# Reading a Nanobody Interface on a Trm112 Family Protein

The target is a Trm112 family protein from Planctomycetota; the sequence shown may be one domain of it.

Target sequence: MTHRKTNPLQRVIDLELLQLLCCPVDRSPLHEAGPDLLNAINEAIQKNALYTLSGRPVQKQVHGVLVRRDNSVGYLIHDFIPALIGEEGVDLAPFERVSLS

Starting nanobody design: EVQLVESGGGLVQPGGSLRLSCTASGMKGAVLVMGWYRQAPGNQRELAATINSRDRTYYADSVKGRFTISRDKNTVYLQMNSLKPEDTAVYYCHLVLLAGGTTVEEYWGQGTQVTVSS

Folding the sequences together gives this model.
């Protein structure tokens, strides 16, 4: 309880650590997705509607998503471990209307 | 109202080909994927092929190299070549939308029969 200070968001990655992480492809900064985007991502996963950039379907629910500054690519956090590998990113273009929430 | 109109099923000999199509209309929101599931008698419905809005494709191992999924706007096609008796099934069009806010909705076609037999 006392380890989480942001409201209404629950962070999966410590903010100091997040500042050190970047996109493994273009080194752009990352931010953590808000709850609306996270929910939409997990619903899409449940319906077999989310692919990695390598074309593999995502089959496990995620605890969070790290979003590249341009909002076009996200990196998934499973079991509190971010998957910062280029081809394991997901295309966020279909979610563009949600990413601002 | 979302509507899925399927066509292209039928009876074909082993080694033959069929092309399925499914046209989606009445959508409100962003299409995440369209695709095809199939269900043989006595089996669970299984994914055959999907395509997303960026034309990324995924195929079940059982159909790789023989089936090709493609999309033109809101119509998805499944080209089925080198058909085998085990491909006999009802094929269902599948659509997943991101509708208003964060609501993810899925829709199914009525199904079209594909029969591969001598």
């Amino acid at each position: 309880m006392t380890h989480r200070k942001t409201n209404p968001l629950q962070r999966v990655i410590d903010l100091e650590l997040l500042q050190l992480l970047c996109c493994p492809v273009d080194r752009s900064p990352l931010h953590e997705a808000g709850p609306d985007l996270l929910n939409a991502i997990n619903e899409a996963i449940q319906k077999n509607a989310l692919y990695t950039l390598s074309g593999r379907p995502v089959q496990k629910q995620v605890h969070g998503v790290l979003v590249r500054r341009d909002n076009s690519v996200g990196y998934l956090i499973h079991d509190f471990i971010p998957a910062l590998i280029g081809e394991e990113g997901v295309d966020l273009a279909p979610f563009e209307r949600v990413s601002l929430s | 109202e979302v509507q899925l109109v399927e066509s292209g099923g039928g009876l074909v000999q082993p080694g033959g080909s069929l092309r399925l199509s499914c046209t989606a209309s009445g959508m409100k929101g962003a299409v995440l994927v369209m695709g095809w599931y199939r269900q043989a008698p006595g089996n669970q419905r299984e994914l055959a092929a999907t395509i997303n809005s960026r034309d990324r494709t995924y195929y079940a191992d059982s159909v790789k190299g023989r089936f090709t999924i493609s999309r033109d706007k809101n119509t998805v096609y499944l080209q089925m070549n080198s058909l085998k008796p085990e491909d006999t099934a009802v094929y269902y069009c599948h659509l997943v939308l991101l509708a208003g806010g964060t609501t993810v909705e899925e829709y199914w076609g009525q199904g079209t029969q594909v029969t591969v037999s001598s």

Nothing here was measured in a laboratory: the structures are computed, and each effect is called from how favorably a structure prediction model rates the interface. Residues are numbered sequentially along each chain.

## 1. Valine 104 to tyrosine

Problem: Val104 sits in CDR3 of the nanobody. It packs against the target's Ala40, Glu43 and Lys47, and its backbone hydrogen-bonds to Glu43. In which direction does the substitution valine 104 to tyrosine shift predicted affinity?

Solution: Downward, and by a large margin; the starting design remains the current lead. The model no longer places the complex with confidence, so no new contacts can be read for Tyr104. A likely reason is size: tyrosine is much bulkier than valine, and the space beside this helix may not admit it.

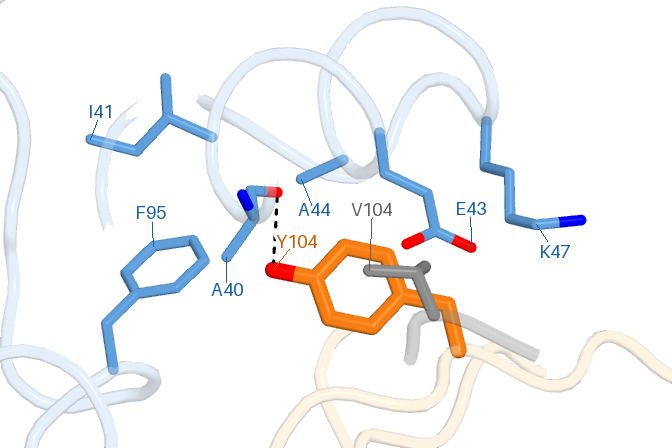
Close-up of valine 104 to tyrosine, with the old side chain in gray, the new one in orange and target residues Ala40, Glu43, Ala44 and Lys47 among those in blue. Each close-up shows one of several predicted models, with close polar atoms joined by dashes; a bond that most other predictions lack is treated as absent in the text.

## 2. Threonine 50 to tryptophan with arginine 54 to tryptophan

Problem: Both binder residues are in CDR2. Thr50 hydrogen-bonds to the target's Tyr51, and Arg54 forms a salt bridge with the target's Asp91. Should this pair of substitutions be considered a gain-of-binding variant?

Solution: No, the pair is predicted to lose binding, and heavily. The lead is unchanged. Neither tryptophan has a trustworthy position in the model. Tryptophan carries no charge, so it cannot replace arginine's salt bridge to Asp91, which may be part of the loss. Because the two substitutions come together, their shares cannot be separated.

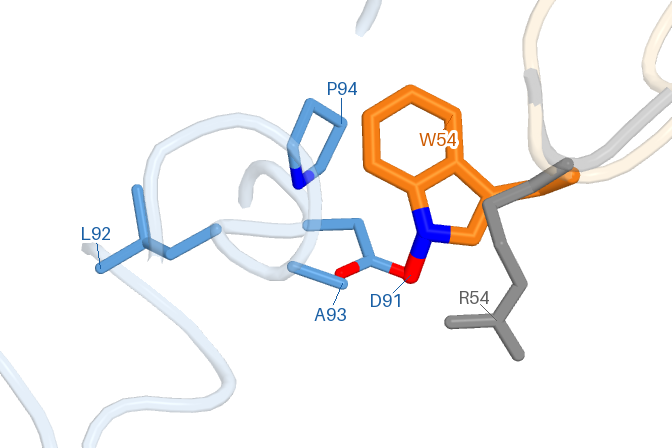
Close-up of arginine 54 to tryptophan, with target residues Asp91, Leu92, Ala93 and Pro94.

## 3. Leucine 32 to serine

Problem: Leu32, in CDR1 of the nanobody, packs against three target residues: Ala49, Pro94 and Phe95. How would the substitution leucine 32 to serine change the interaction with the target?

Solution: It is predicted to weaken it greatly, and the current lead stays in place. The modelled complex becomes too uncertain to show where Ser32 goes. Leucine is a sizeable hydrophobic side chain facing mostly nonpolar neighbors; serine is small and polar, so it probably gives up most of that packing.

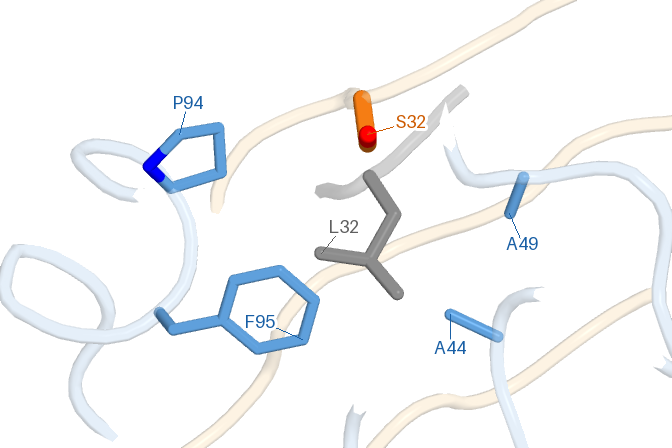
Close-up of leucine 32 to serine, with target residues Ala44, Ala49, Pro94 and Phe95.

## 4. Leucine 32 to tryptophan

Problem: The same CDR1 position, still leucine in the lead and still against the target's Ala49, Pro94 and Phe95, now receives a large aromatic side chain. Is binding to the target diminished in the leucine 32 to tryptophan design?

Solution: Yes, it is predicted to be strongly diminished, and the lead does not change. Again the model settles on no reliable arrangement. Tryptophan is hydrophobic, so greasiness alone does not satisfy this position. Its bulk is the likelier problem, which suggests a site that wants a side chain of about leucine's size.

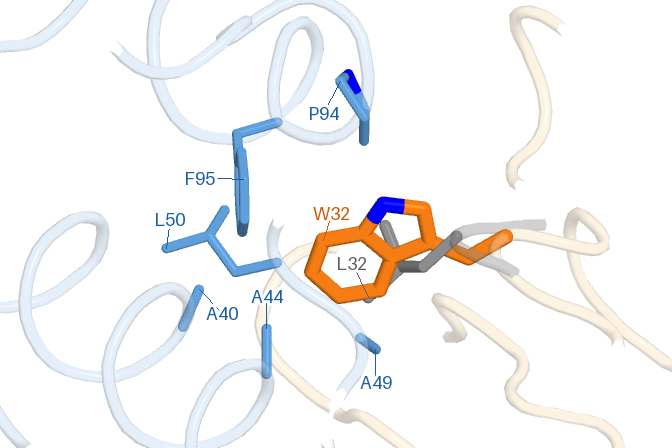
Close-up of leucine 32 to tryptophan, with target residues Ala40, Ala44, Ala49, Leu50, Pro94 and Phe95.

## 5. Valine 33 to threonine with leucine 98 to phenylalanine

Problem: Val33, in CDR1, packs against the target's Ala49 and Tyr51. Leu98, in CDR3, packs against the target's Phe95 and Val98. Does the binder bind the target better with both substitutions?

Solution: Yes, it is predicted to bind better, and this design becomes the current lead, carrying Thr33 and Phe98 forward. Thr33 keeps the contacts valine had. Phe98 still packs on Phe95 and now reaches Ala40, though its contact with Val98 drops out. The larger aromatic surface at 98 may help, but the two substitutions were not tested apart.

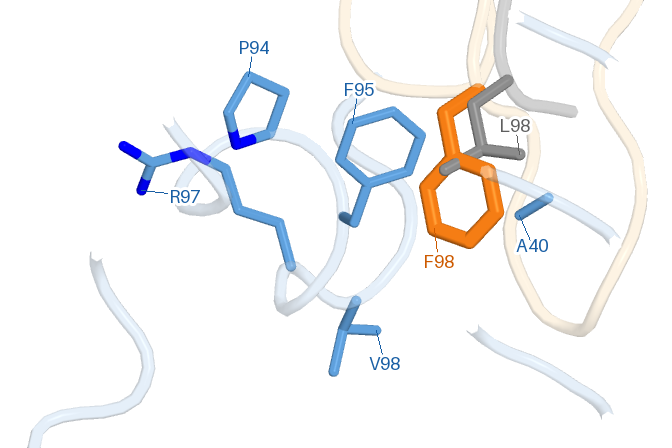
Close-up of leucine 98 to phenylalanine, with target residues Ala40, Pro94, Phe95, Arg97 and Val98.

## 6. Threonine 33 to arginine with threonine 50 to serine

Problem: In the current lead, Thr33 of CDR1 packs against the target's Ala49 and Tyr51, while Thr50 of CDR2 hydrogen-bonds to that same Tyr51. In which direction do these substitutions together shift predicted affinity?

Solution: Downward, by a large margin, so the lead is retained. Neither new residue can be placed with confidence. Arginine is long and charged where threonine is compact, a plausible source of trouble beside Ala49 and Tyr51. Serine is a milder change, but the pairing leaves its own effect unknown.

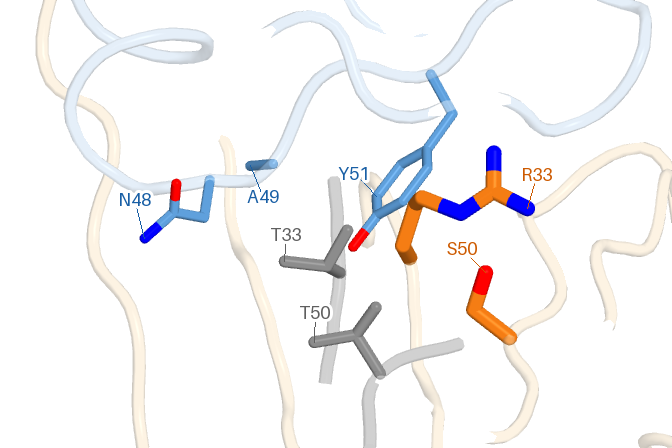
Close-up of threonine 33 to arginine and threonine 50 to serine, with target residues Asn48, Ala49 and Tyr51.

## 7. Asparagine 52 to isoleucine

Problem: Asn52 lies in CDR2 and packs against the target's Tyr51. Should asparagine 52 to isoleucine be considered a gain-of-binding variant?

Solution: Yes, it is predicted to gain binding, and Ile52 joins Thr33 and Phe98 in the current lead. Ile52 packs on the same Tyr51. Elsewhere, the binder's Arg56 gains a hydrogen bond to the backbone of the target's Thr52, while Tyr37 loses its hydrogen bond to Asn48 and Val104 its packing on Lys47. A hydrophobic side chain probably suits the aromatic ring of Tyr51 better than a polar amide does.

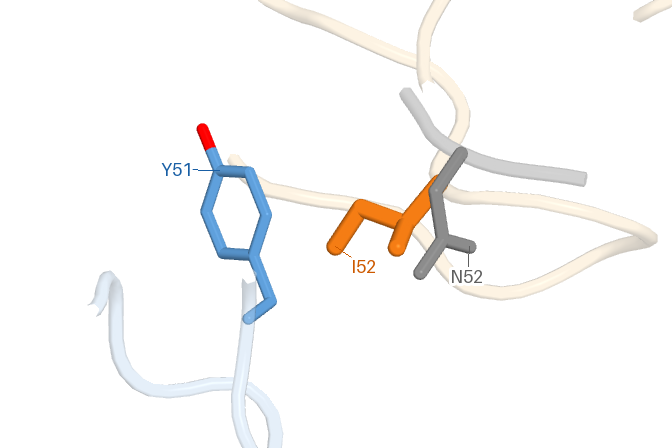
Close-up of asparagine 52 to isoleucine, with target residue Tyr51.

## 8. Threonine 33 to asparagine

Problem: Thr33, in CDR1, packs against the target's Ala49 and Tyr51. How would threonine 33 to asparagine, tested alone, change the interaction with the target?

Solution: It is predicted to weaken it greatly; the lead stands. The model offers no dependable placement for Asn33. Both residues are polar and fairly small, but threonine also has a methyl group, whereas asparagine ends in a fully polar amide. That loss of nonpolar surface may matter next to Ala49 and Tyr51.

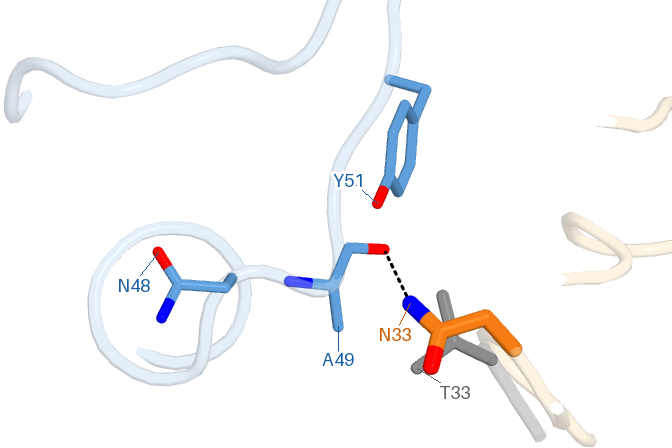
Close-up of threonine 33 to asparagine, with target residues Asn48, Ala49 and Tyr51.

## 9. Valine 31 to serine

Problem: Val31, in CDR1, sits at the margin of the interface, making only a light touch on the target's Pro94. Is binding to the target diminished in the valine 31 to serine design?

Solution: Yes, predicted binding is diminished, though without the collapse seen in some other designs. The lead is kept. Ser31 makes no lasting contact with the target. Trading a hydrophobic side chain for a small polar one probably removes what little valine offered near Pro94.

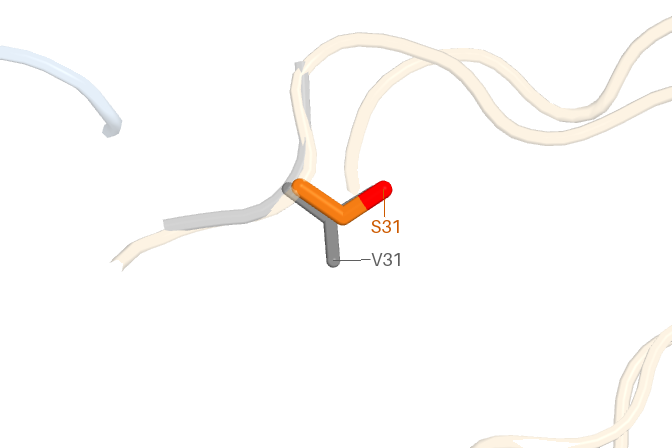
Close-up of valine 31 to serine, where no target residue is close enough to be drawn.

## 10. Isoleucine 52 to valine

Problem: Ile52, in CDR2 of the current lead, packs against the target's Tyr51. Valine is also hydrophobic and branched, but one carbon smaller. Does the binder bind the target better with isoleucine 52 to valine?

Solution: No, it is predicted to bind worse, and Ile52 stays. Val52 still packs on Tyr51, and the model even adds packing elsewhere: the binder's Arg54 on Asp91, Arg56 on Leu53 and Val104 on Lys47. Those gains do not explain the drop. The smaller hydrophobic surface offered to Tyr51 is one possible reason.

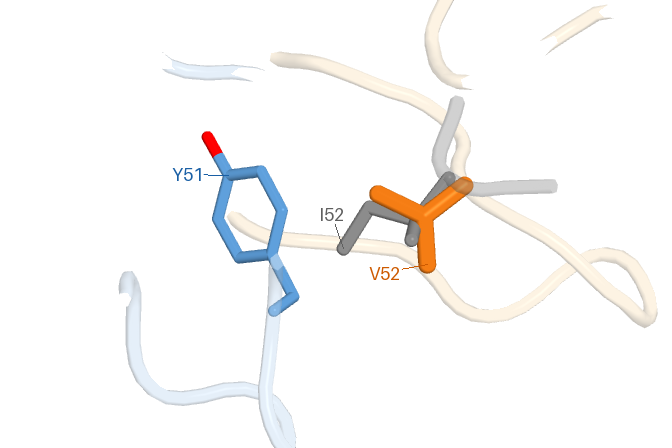
Close-up of isoleucine 52 to valine, with target residue Tyr51.

## 11. Leucine 32 to proline with phenylalanine 98 to leucine

Problem: Leu32, in CDR1, packs against the target's Ala49, Pro94 and Phe95. Phe98, in CDR3, packs against the target's Ala40, Phe95 and Val98. In which direction does this double substitution shift predicted affinity?

Solution: Downward, and far; the current lead is untouched. The predicted complex is too unsure to assign contacts to either new residue. Proline is rigid and smaller than leucine, and leucine at 98 gives up an aromatic ring. Either could contribute, and this design cannot say which does.

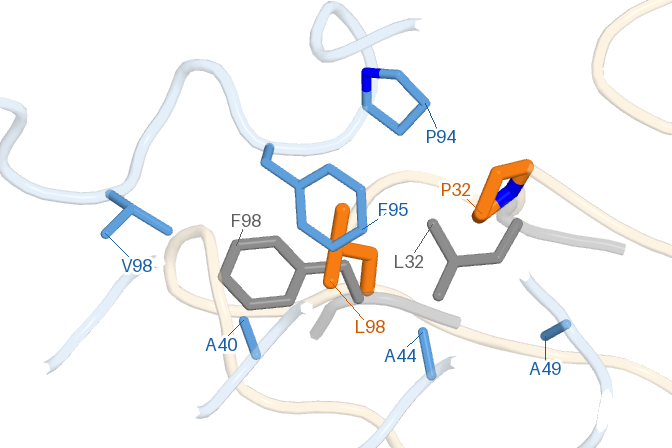
Close-up of phenylalanine 98 to leucine and leucine 32 to proline, the variant laid onto the earlier design's pose, with target residues including Ala40, Ala49, Pro94, Phe95 and Val98.

## 12. Alanine 30 to proline

Problem: Ala30, in CDR1, packs against the target's Pro94. Should alanine 30 to proline be considered a gain-of-binding variant?

Solution: No, binding is predicted to be neutral, and the lead keeps its alanine. Pro30 only grazes Pro94 and Arg97. Around it, the binder's Tyr37 regains a hydrogen bond to Asn48 and Thr102 packs on Val98, while Leu32 loses its packing on Ala49. These gains and losses may roughly offset one another.

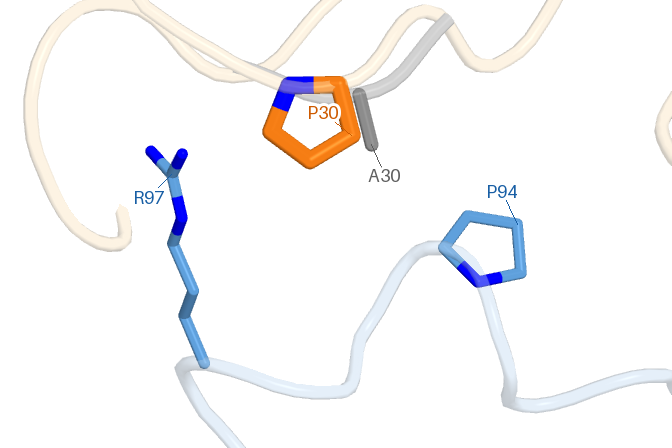
Close-up of alanine 30 to proline, with target residues Pro94 and Arg97.

## 13. Threonine 33 to proline with glutamate 106 to aspartate

Problem: Thr33, in CDR1, packs against the target's Ala49 and Tyr51. Glu106, in CDR3, packs against the target's Lys47. How would the two substitutions together change the interaction with the target?

Solution: They are predicted to weaken it greatly, leaving the lead as it was. No contacts can be read with confidence for either residue. Aspartate keeps the negative charge but is shorter; proline is rigid and lacks threonine's hydroxyl. The proline may be the more disruptive change, but the design does not isolate it.

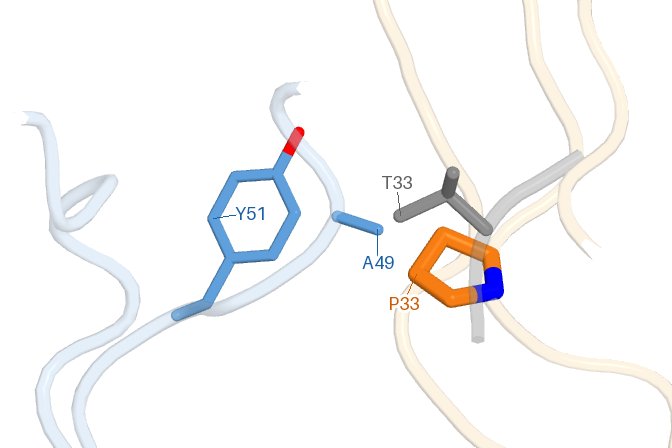
Close-up of threonine 33 to proline, with target residues Ala49 and Tyr51.

## 14. Glutamate 106 to tryptophan

Problem: Glu106, in CDR3, packs against the target's Lys47, placing a negative side chain beside a positive one. Is binding to the target diminished in the glutamate 106 to tryptophan design?

Solution: Yes, a large loss is predicted, and the lead remains. The model does not commit to a position for Trp106. The substitution removes the charge that complements Lys47 and adds considerable bulk; either or both may be responsible.

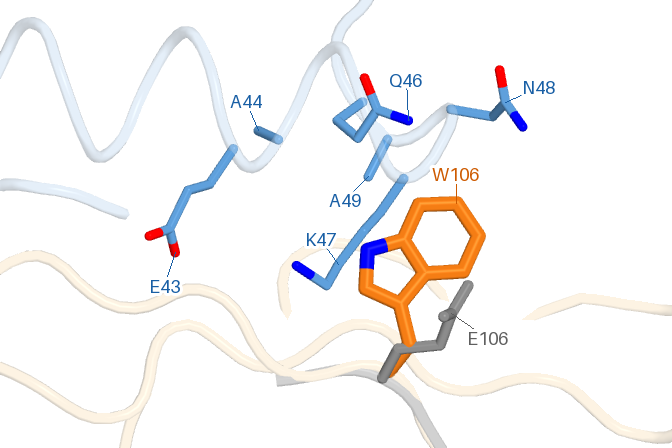
Close-up of glutamate 106 to tryptophan, the variant laid onto the earlier design's pose, with target residues including Glu43, Ala44, Lys47 and Ala49.

## 15. Valine 104 to tyrosine in the newer lead

Problem: The first substitution returns, now alongside Thr33, Ile52 and Phe98. Val104 here packs against the target's Ala40 and Glu43 and keeps its backbone hydrogen bond to Glu43. Does the binder bind the target better with valine 104 to tyrosine in this setting?

Solution: No, it is again predicted to bind far worse, and the lead holds. As before, the pose is too uncertain to interpret. The changed surroundings do not rescue tyrosine, which fits the idea that the position has little room for a large side chain.

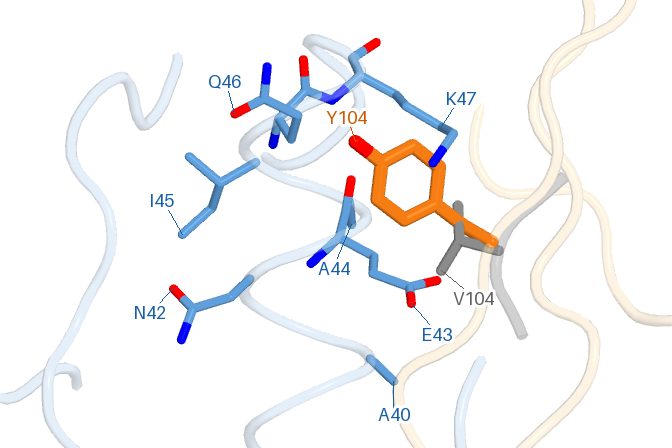
Close-up of valine 104 to tyrosine, the variant laid onto the earlier design's pose, with target residues including Ala40, Glu43, Ala44 and Lys47.

## 16. Valine 104 to methionine

Problem: Methionine is hydrophobic like valine, but longer and flexible. It replaces the CDR3 residue that packs on the target's Ala40 and Glu43 and hydrogen-bonds to Glu43 through its backbone. In which direction does valine 104 to methionine shift predicted affinity?

Solution: Downward, by a large margin; valine stays in the lead. This time contacts are visible. Met104 packs on Glu43, Ala44 and Lys47, but the contact with Ala40 and the backbone hydrogen bond are gone. Leu32 gains packing on Ala44, while Phe98 loses Phe95 and Glu106 loses Lys47. The longer side chain probably forces neighboring binder residues to shift.

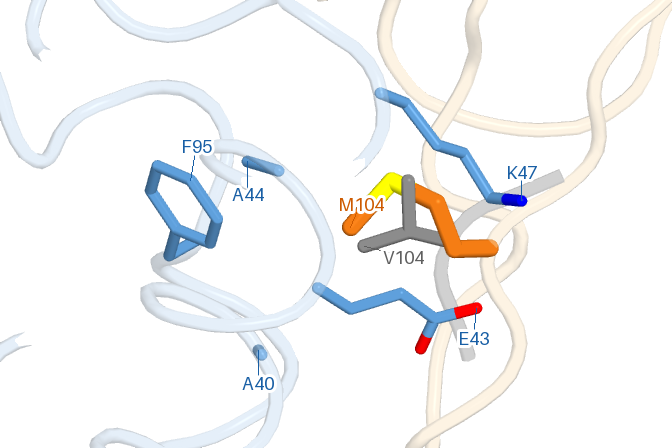
Close-up of valine 104 to methionine, with target residues Ala40, Glu43, Ala44, Lys47 and Phe95.

## 17. Glycine 100 to threonine

Problem: Gly100, in CDR3, makes no lasting contact with the target. Should glycine 100 to threonine be considered a gain-of-binding variant?

Solution: Yes, it is predicted to gain binding, and Thr100 enters the current lead with Thr33, Ile52 and Phe98. Thr100 itself only brushes the target's Arg97. The clearer gains are next door: Phe98 packs on Arg97, and the backbones of Phe98 and Ala99 both hydrogen-bond to it. Val96 loses its packing on Lys47. Threonine is less flexible than glycine, so it may help to steady the loop.

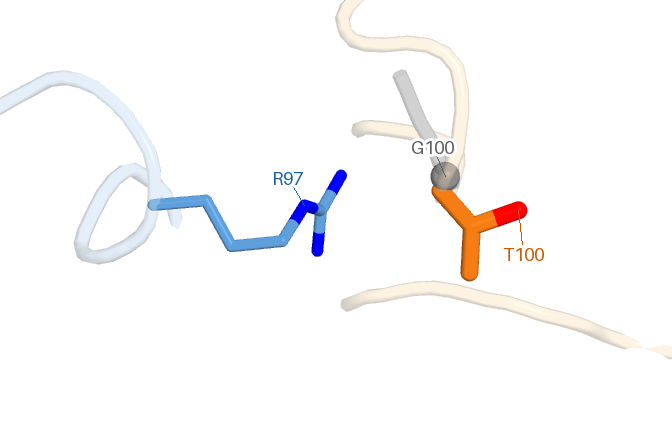
Close-up of glycine 100 to threonine, with target residue Arg97.

## 18. Alanine 30 to proline in the newer lead

Problem: This CDR1 substitution also returns, now with Thr100 present. Ala30 packs against the target's Pro94. How would alanine 30 to proline change the interaction with the target this time?

Solution: It is predicted to weaken it, so alanine remains. Pro30 again makes only light contact with Pro94 and Arg97. The binder gains a Lys28 backbone hydrogen bond to Arg97, Ser53 packing on Pro94 and Val96 packing on Lys47, but Phe98 loses its backbone hydrogen bond to Arg97. That lost bond may account for some of the drop.

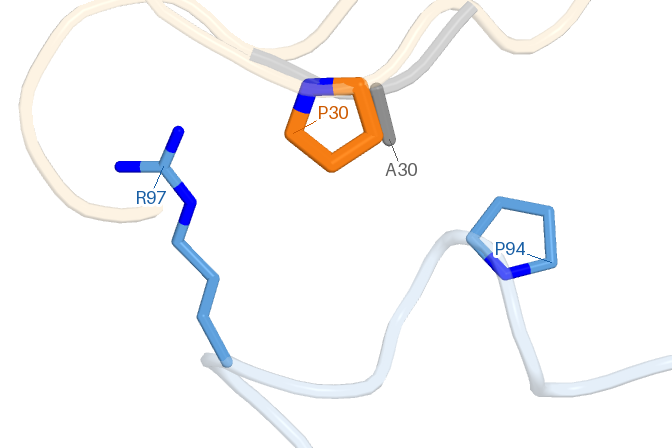
Close-up of alanine 30 to proline, with target residues Pro94 and Arg97.

## 19. Glycine 29 to aspartate

Problem: Gly29, in CDR1, lightly touches the target's Arg97. Is binding to the target diminished in the glycine 29 to aspartate design?

Solution: Yes, it is predicted to be strongly diminished, and the lead is unchanged. Asp29 holds no steady contact with the target. Ser53 loses its hydrogen bond to Asp91, Arg54 its salt bridge to Asp91, and Phe98 its packing on Arg97. A negative charge near Arg97 might have been expected to help, so simple charge matching does not explain this result.

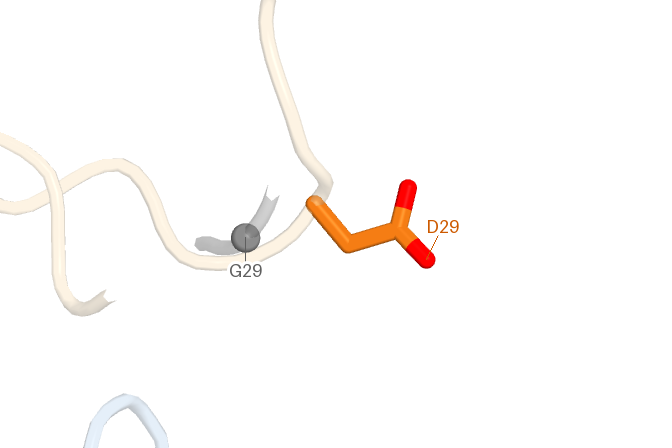
Close-up of glycine 29 to aspartate, the old binder laid onto the new pose, where no target residue is close enough to be drawn.

## The final design

The best design overall carries valine 33 to threonine, asparagine 52 to isoleucine, leucine 98 to phenylalanine and glycine 100 to threonine. It is predicted to bind far better than the starting design, with a confidently modelled interface.

Final design: EVQLVESGGGLVQPGGSLRLSCTASGMKGAVLTMGWYRQAPGNQRELAATIISRDRTYYADSVKGRFTISRDKNTVYLQMNSLKPEDTAVYYCHLVLFATGTTVEEYWGQGTQVTVSS

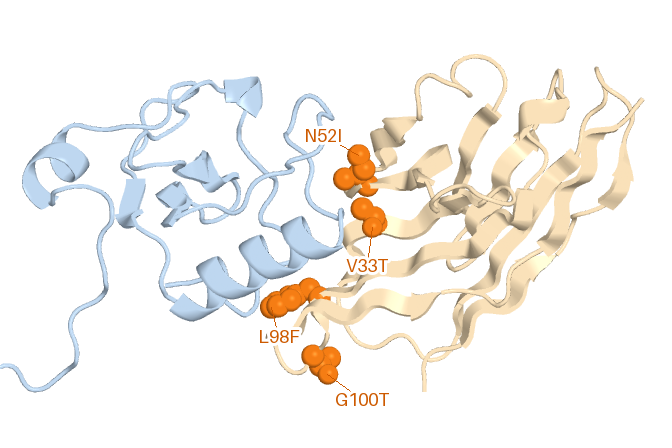
The whole final complex, with the target in pale blue, the binder in pale orange and the side chains that differ from the start as orange spheres.

## What this target wants from a binder

In CDR1, the predictions favor leucine at 32, against the target's Ala49, Pro94 and Phe95; serine and tryptophan both fail there. Position 33 favors a compact side chain such as threonine, and asparagine is a poor substitute. Arginine and proline also do badly at 33, though each was tested with a partner. Valine at 31 is worth keeping, glycine at 29 should not become aspartate, and proline at 30 brings no gain.

In CDR2, position 52 favors a hydrophobic residue against Tyr51, with isoleucine ahead of both asparagine and valine. Arginine at 54 supplies a positive charge for Asp91; keeping it is sensible, although its replacement was tested only alongside a change at 50.

In CDR3, valine at 104 is preferred beside Ala40 and Glu43, where tyrosine and methionine are both predicted to be costly. Glutamate at 106 suits Lys47, and tryptophan does not. Phenylalanine at 98 appears in the best design, reaching Ala40, Phe95, Arg97 and Val98, but its benefit was never isolated. Threonine at 100 is favored over glycine, apparently through its neighbors' contacts with Arg97.

Overall, the predictions favor well-sized hydrophobic side chains in the center, charges that complement Lys47 and Asp91, and caution with added bulk.